Mutating a nanobody against a bacterial DUF493 protein

The nanobody covers a mixed surface on its target, a bacterial DUF493 domain-containing protein: a largely hydrophobic patch formed by helices, the neighboring C-terminal tail, and strands bearing positive charges. Structures and outcomes alike are predictions here, with no binding measurements behind them.

Target sequence: MDEKKLNQLKAVLDETMEWPSPYVFKFIVPVDQKESLIALVGDADVSFRPSKKGNYMSITVKKHLQSSEDVITIYLRVSSIEGIISL

Starting nanobody: QVQLVESGGGSVQAGGSLRLSCAASGNTAILLAMGWFRQGPGKEREGVASINLLSGKTYYTDSVKGRFTISQDNAKNTIYLQMNSLKPEDTAMYFCAGPDLFFVDGIIGDDYEYWGRGTQVTVSS

This is the structural model for those sequences.
């Protein structure tokens, strides 16, 4: 895990946003990992759009978060999904 | 904003190798993933490989597994695509792409916001 990248992202989030705040994640996952992603992001407003070829799914997760640490926590948690692309 | 610039394309004989680079500049802290896409003559654009810039995890389309390797150098804000055992079918314009972390509601119908201009790879038999 790249701690320098994580610290840079956290600094940008804290500089540009006030917390608590609504936050939107967008992920691209293989279709067979949809349920895994839903389980990992927790209680959130989730919407889906299949890719043009149908092999992947674009997933938008809207979640009210308390801090930039919550953002980082979710990115780390979902990073366990094989083939996930964070947007 | 983020700018992506590809380099390293060219012409090579079948069986040869090329290494593509994609340098990111601007507000690169918001790039959490990057990928390579390609579009061959008369074909739709397809994903080739992607990398999660936090975890280092990689993904490859089936047709390039074992032949192509994506990697990153976060100190240089650059990703690479090492392409080995090239085939004529690999001939395409290769694009680097990355998502926009802060674009909230306006997912514009595509999965990636930032795109480079592309670099041509031509593999002759």

Numbering is sequential along each chain rather than by an antibody scheme. Each step mutates the template, meaning the best nanobody so far, and is compared with it.

Problem 1. Binder Leu54, in CDR2, rests against target Met1, Lys5, Leu6 and Tyr75 and shares a backbone hydrogen bond with Asp2. Binder Phe102, in CDR3, touches target Leu13 and Met17. What do L54R and F102V do together?

Solution. The pair is disfavored by the calculation, and the template stays. No reliable pose emerges. Both mutations plausibly remove hydrophobic packing, but this step cannot separate them.

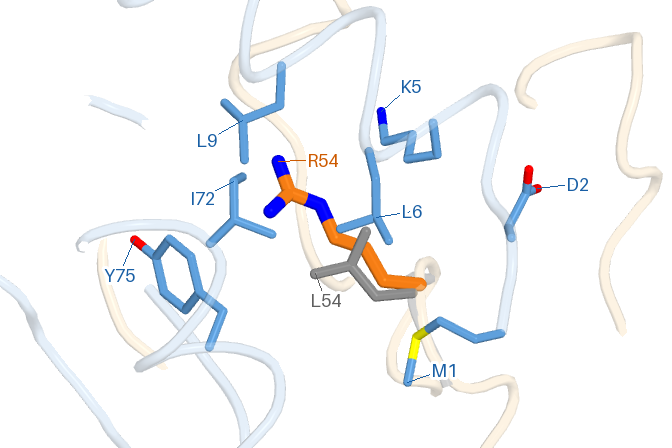
L54R laid onto the template's pose, with the old side chain gray, the new one orange, and target residues including Lys5, Leu6 and Tyr75 blue. In every panel, a dashed line is a polar contact in that particular model; some don't hold up in repeat predictions, and the text doesn't count them.

Problem 2. What does L54R do alone, replacing the same leucine against the target's N-terminus and Tyr75?

Solution. It scores below the template and is dropped. The binding geometry is uncertain, but a positive charge probably suits neither the hydrophobic patch nor the nearby target Lys5.

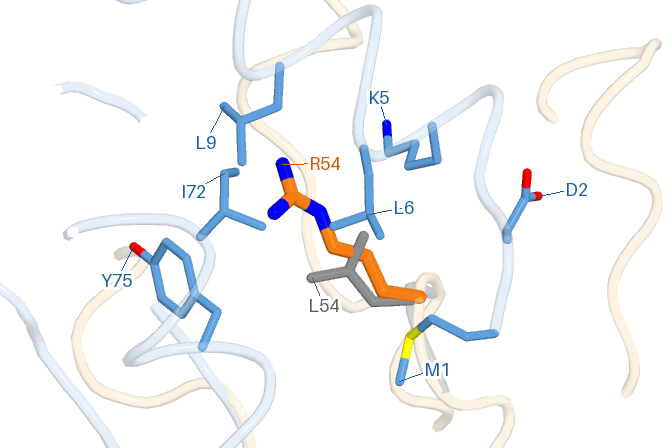
L54R laid onto the template's pose near target Met1, Lys5, Leu6 and Tyr75.

Problem 3. Binder Leu53 grazes target Asp2 and Lys5, while binder Phe102 lies on target Leu13 and Met17. How do L53M and F102W fare?

Solution. The variant is expected to be a weaker binder and is set aside. It cannot be placed with confidence. Tryptophan may be too bulky here, though the methionine could also be responsible.

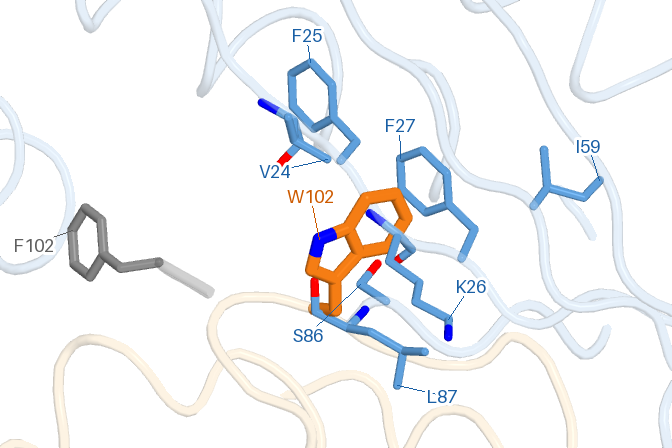
F102W laid onto the template's pose, with target Val24, Lys26 and Leu87.

Problem 4. Binder Leu101, in CDR3, contacts Leu9 on a target helix. What follows from L101Y?

Solution. It is predicted to be neutral, so the template stands. The pose shifts, the tyrosine only brushes target Tyr23, and binder Glu44 loses its salt bridge to target Lys52. The contacts do not explain why these losses are tolerated.

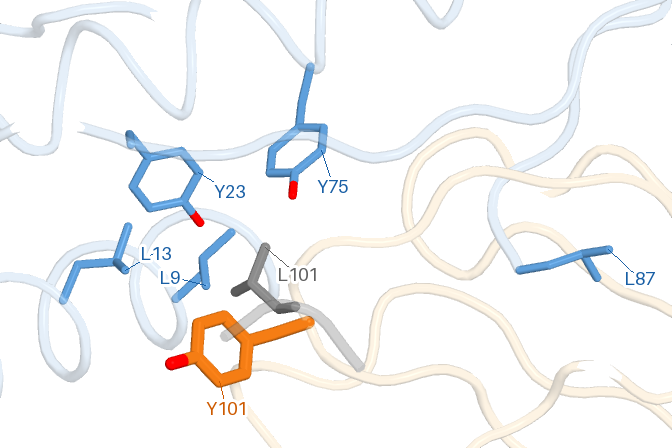
L101Y with target Leu9, Tyr23 and Tyr75.

Problem 5. Binder Lys57 hydrogen-bonds to the backbone of target Ser79, and binder Val104 skims target Val24. Binder Asp111 forms salt bridges with target Lys26 and Arg49 and a hydrogen bond with Ser58. What comes of K57R, V104I and D111E?

Solution. The variant scores about level with the template and is not adopted. In a shifted pose, Arg57 leans on target Glu82, while binder Ile104 and Glu111 find no lasting partners. The aspartate's salt bridges may be dispensable, unless other changes compensate.

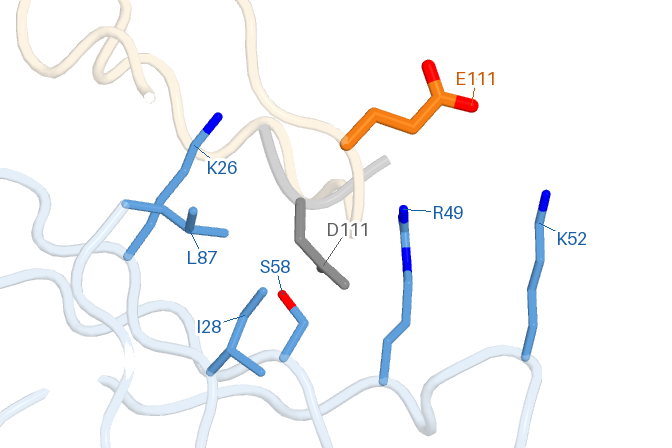
D111E with target Lys26, Arg49 and Ser58.

Problem 6. Binder Ala33, in CDR1, lightly touches Ile85 and Ser86 in the target's tail, and binder Asn52, in CDR2, just reaches that serine. What is the effect of A33N and N52D?

Solution. The pair is favored by the calculation and enters the template. Asn33 hydrogen-bonds to the backbone of target Ser86, while Asp52 grazes target Ile84 and Ser86. An amide can satisfy a backbone polar group as alanine's methyl cannot, which may explain the gain, though neither mutation is tested alone.

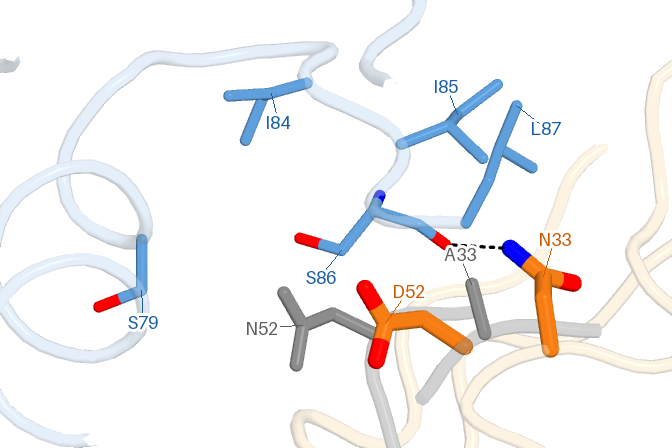
A33N and N52D with target Ile84, Ile85 and Ser86.

Problem 7. Binder Ala29, in CDR1, sits against Gln8 and Val12 on a target helix. How does A29W compare?

Solution. It is predicted to be deleterious, so alanine stays. No dependable pose is found; the large indole ring probably lacks room so near the helix.

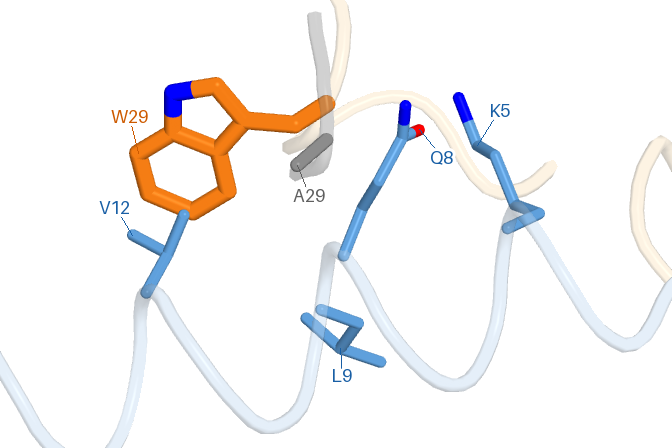
A29W with target Lys5, Gln8, Leu9 and Val12.

Problem 8. Binder Leu54 still nestles among target Met1, Lys5, Leu6 and Tyr75. What happens with L54A?

Solution. The variant scores below the template and is discarded, its pose unresolved. With alanine and arginine both disfavored, this site seems to need bulk and hydrophobicity together.

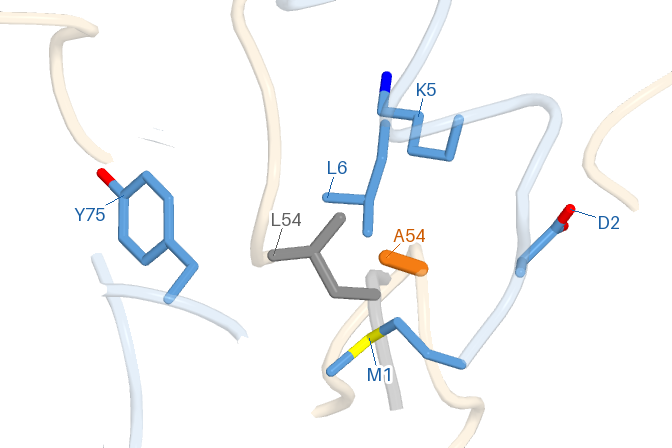
L54A with target Met1, Lys5, Leu6 and Tyr75.

Problem 9. Binder Ala29 meets target Gln8 and Val12. In CDR3, Gly106 has no stable contact and Ile107 skims target Arg49. What do A29L, G106D and I107F bring?

Solution. They are disfavored by the calculation and not retained. Leu29 keeps alanine's partners, and neither Asp106 nor Phe107 steadily engages the target. Binder Thr28, Lys57 and Asn74 lose hydrogen bonds to target Lys5, Ser79 and Asp2, respectively. The leucine may push the helix away, or losing glycine may strain CDR3.

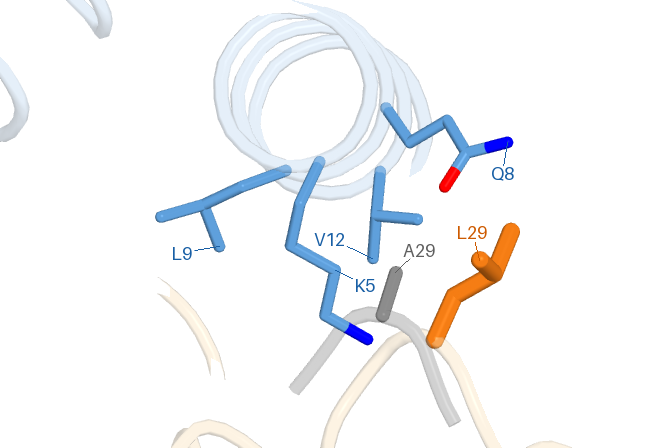
A29L with target Lys5, Gln8 and Val12.

Problem 10. Binder Asn27 brushes target Val12, binder Tyr59 lies against and hydrogen-bonds to target Tyr56, and binder Pro99 rests on target Leu87. Where do N27D, Y59R and P99T lead?

Solution. The variant is expected to be a much weaker binder and is dropped. Its placement is uncertain. Losing the aromatic pairing or the rigid, nonpolar proline could be costly, but no single mutation can be blamed.

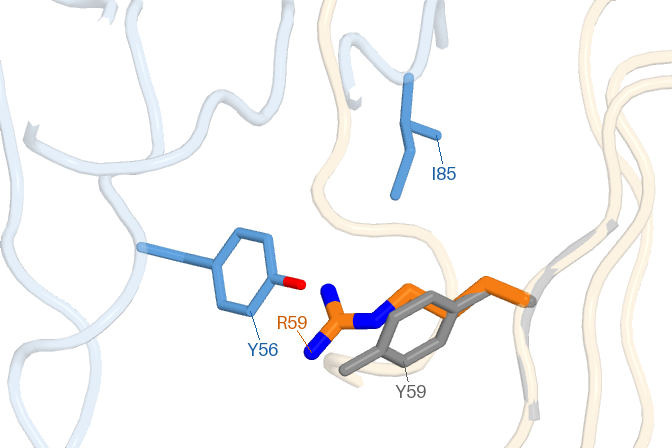
Y59R laid onto the template's pose beside target Tyr56 and Ile85.

Problem 11. Binder Lys57 hydrogen-bonds to the backbone of target Ser79. Binder Ile107 grazes target Arg49, against which binder Ile108 packs. How do K57R, I107F and I108G perform?

Solution. The variant scores far above the template and replaces it. Arg57 keeps the hydrogen bond and adds packing against target Ile84, Phe107 and Gly108 only skim target Arg49, and binder Asp52 gains a hydrogen bond to target Ser86. Arginine's broad end may help hold the tail, while glycine may relax CDR3. K57R and I107F appeared earlier in combinations that brought no gain, so the surrounding sequence may matter.

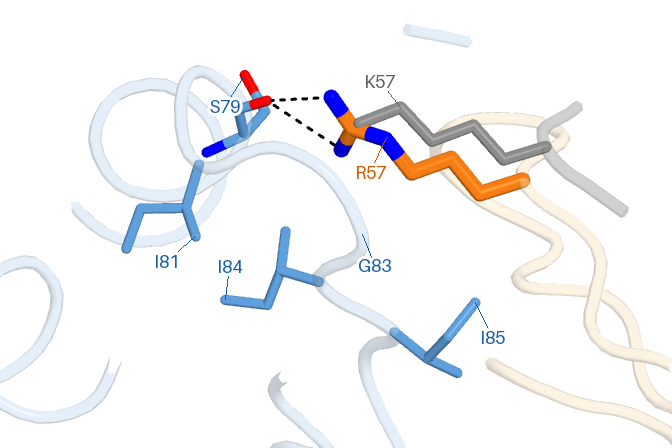
K57R with target Ser79, Ile84 and Ile85.

Problem 12. Binder Leu53 makes glancing contact with target Asp2 and Lys5, and binder Pro99 sits on target Leu87. What results from L53F and P99Q?

Solution. The pair is predicted to be strongly deleterious, and the template is kept. There is no trustworthy pose. Both variants lacking Pro99 fare badly, suggesting that it shapes CDR3 against the tail, although each carries other mutations.

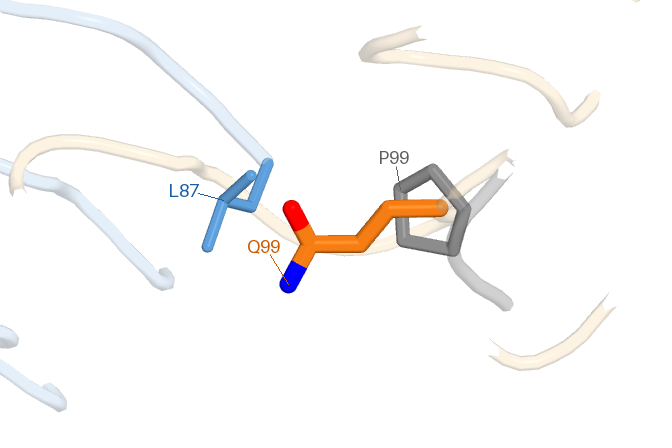
P99Q laid onto the template's pose beside target Leu87.

Problem 13. Binder Leu32 contacts target Leu9 and Tyr75, binder Thr58 just reaches target Ile85, and binder Tyr59 lies against target Tyr56. What about L32Y, T58V and Y59R?

Solution. They are strongly disfavored by the calculation and left behind, with no clear binding mode. Tyrosine may crowd the helical patch, and Y59R, shared with step 10, again removes an aromatic contact.

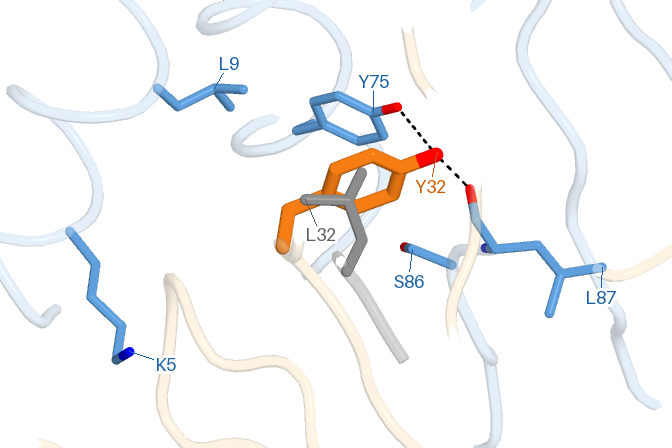
L32Y with target Leu9, Tyr75 and Ser86.

Problem 14. Binder Phe102 covers target Leu13, Thr16 and Met17 at the end of a helix. What does F102L do?

Solution. It scores far below the template, which keeps phenylalanine. The pose shifts, leaving Leu102 brushing target Ile28. Contacts form with target Ser51, Tyr56 and Ile84, but binder Asn33 loses its hydrogen bond to target Ser86, and binder Leu32 and Asp52 lose packing on target Leu9 and Ile85. Leucine apparently cannot replace the broad, flat ring as an anchor.

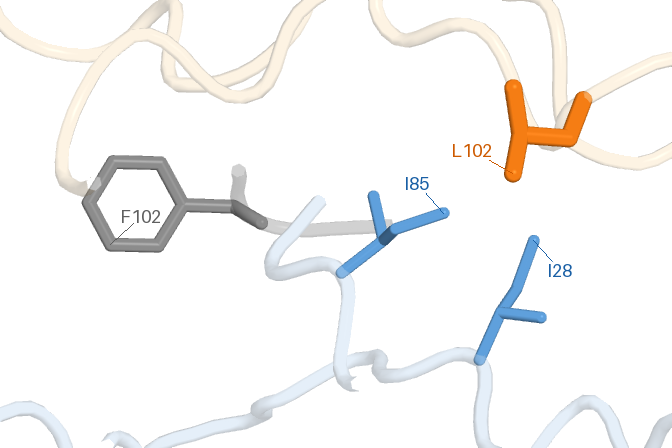
F102L with target Ile28 and Ile85, the old binder laid onto the new pose.

Problem 15. In the current template, binder Asp111 rests against target Leu87. How does D111G turn out?

Solution. It is predicted to be beneficial and joins the template. Gly111 hardly touches that leucine. Binder Ala29 gains a backbone hydrogen bond to target Lys5, and binder Leu32 and Leu53 gain packing on target Ser86 and Lys5, while some packing on target Gln8, Leu9 and Ile85 is lost. The aspartate no longer makes its original salt bridges, so removing it may let the loops settle at little cost.

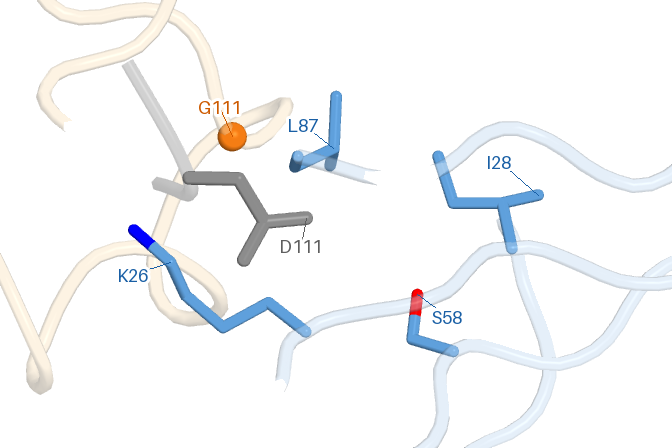
D111G with target Lys26, Ser58 and Leu87.

Problem 16. Binder Phe102 now spans target Val12, Leu13, Thr16 and Met17. How does F102L fare in this template?

Solution. The variant is expected to be a much weaker binder and is not kept. Leu102 has no lasting contact. Other binder residues gain packing on target Gln8, Leu9 and Lys26 but lose some on Lys5, Leu76 and Ser86. The same result in two templates suggests that the ring itself matters.

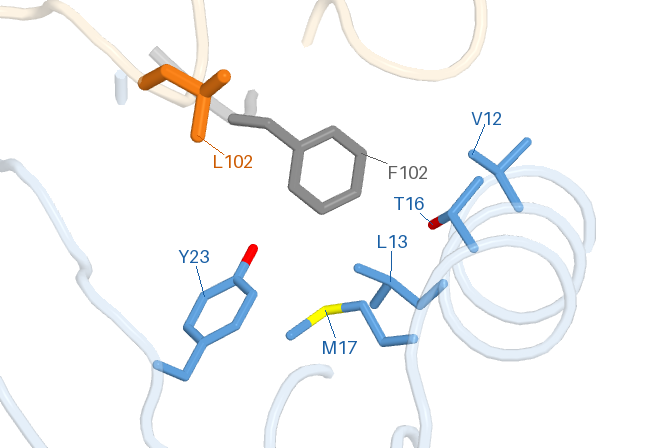
F102L with target Val12, Leu13, Thr16 and Met17.

The best design overall comes from step 15 and carries A33N, N52D, K57R, I107F, I108G and D111G. It scores far above the start, and its interface is confidently predicted.

Final nanobody: QVQLVESGGGSVQAGGSLRLSCAASGNTAILLNMGWFRQGPGKEREGVASIDLLSGRTYYTDSVKGRFTISQDNAKNTIYLQMNSLKPEDTAMYFCAGPDLFFVDGFGGDGYEYWGRGTQVTVSS

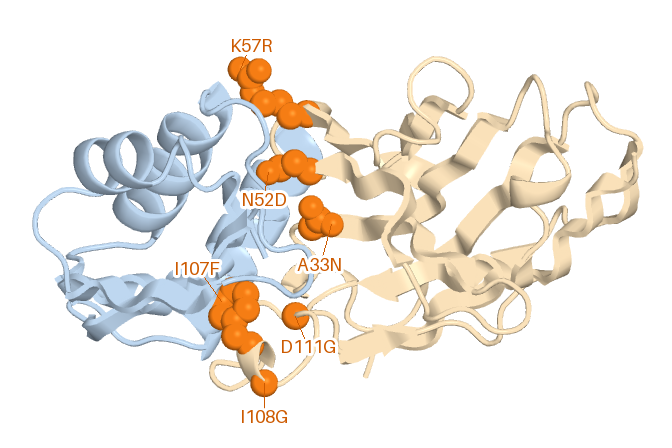
The final complex, with the target pale blue, the binder pale orange, and side chains that differ from the start as orange spheres.

Against the target's helices, the predictions favor well-fitted hydrophobic side chains. The clearest cases are binder Leu54, preferred to arginine or alanine, Phe102, much preferred to leucine, and the small Ala29, preferred to tryptophan. Binder Leu32 and Leu101 add packing on target Tyr75, while the CDR1 backbone hydrogen-bonds to target Lys5.

Around the tail and strands, the evidence comes mostly from combined mutations. The predictions favor keeping binder Tyr59 against target Tyr56 and binder Pro99 against target Leu87. They also favor the binder's polar Asn33 and Asp52 as a pair, Arg57, Phe107 and Gly108 as a group, and Gly111 individually. In the final model, Arg57 hydrogen-bonds to the backbone of target Ser79, and Phe107 lies on target Lys26, Ser58 and Leu87. What the predictions suggest avoiding is shrinking or charging the hydrophobic anchors, crowding the helices with larger CDR1 residues, and replacing the binder's rings at positions 59 and 99.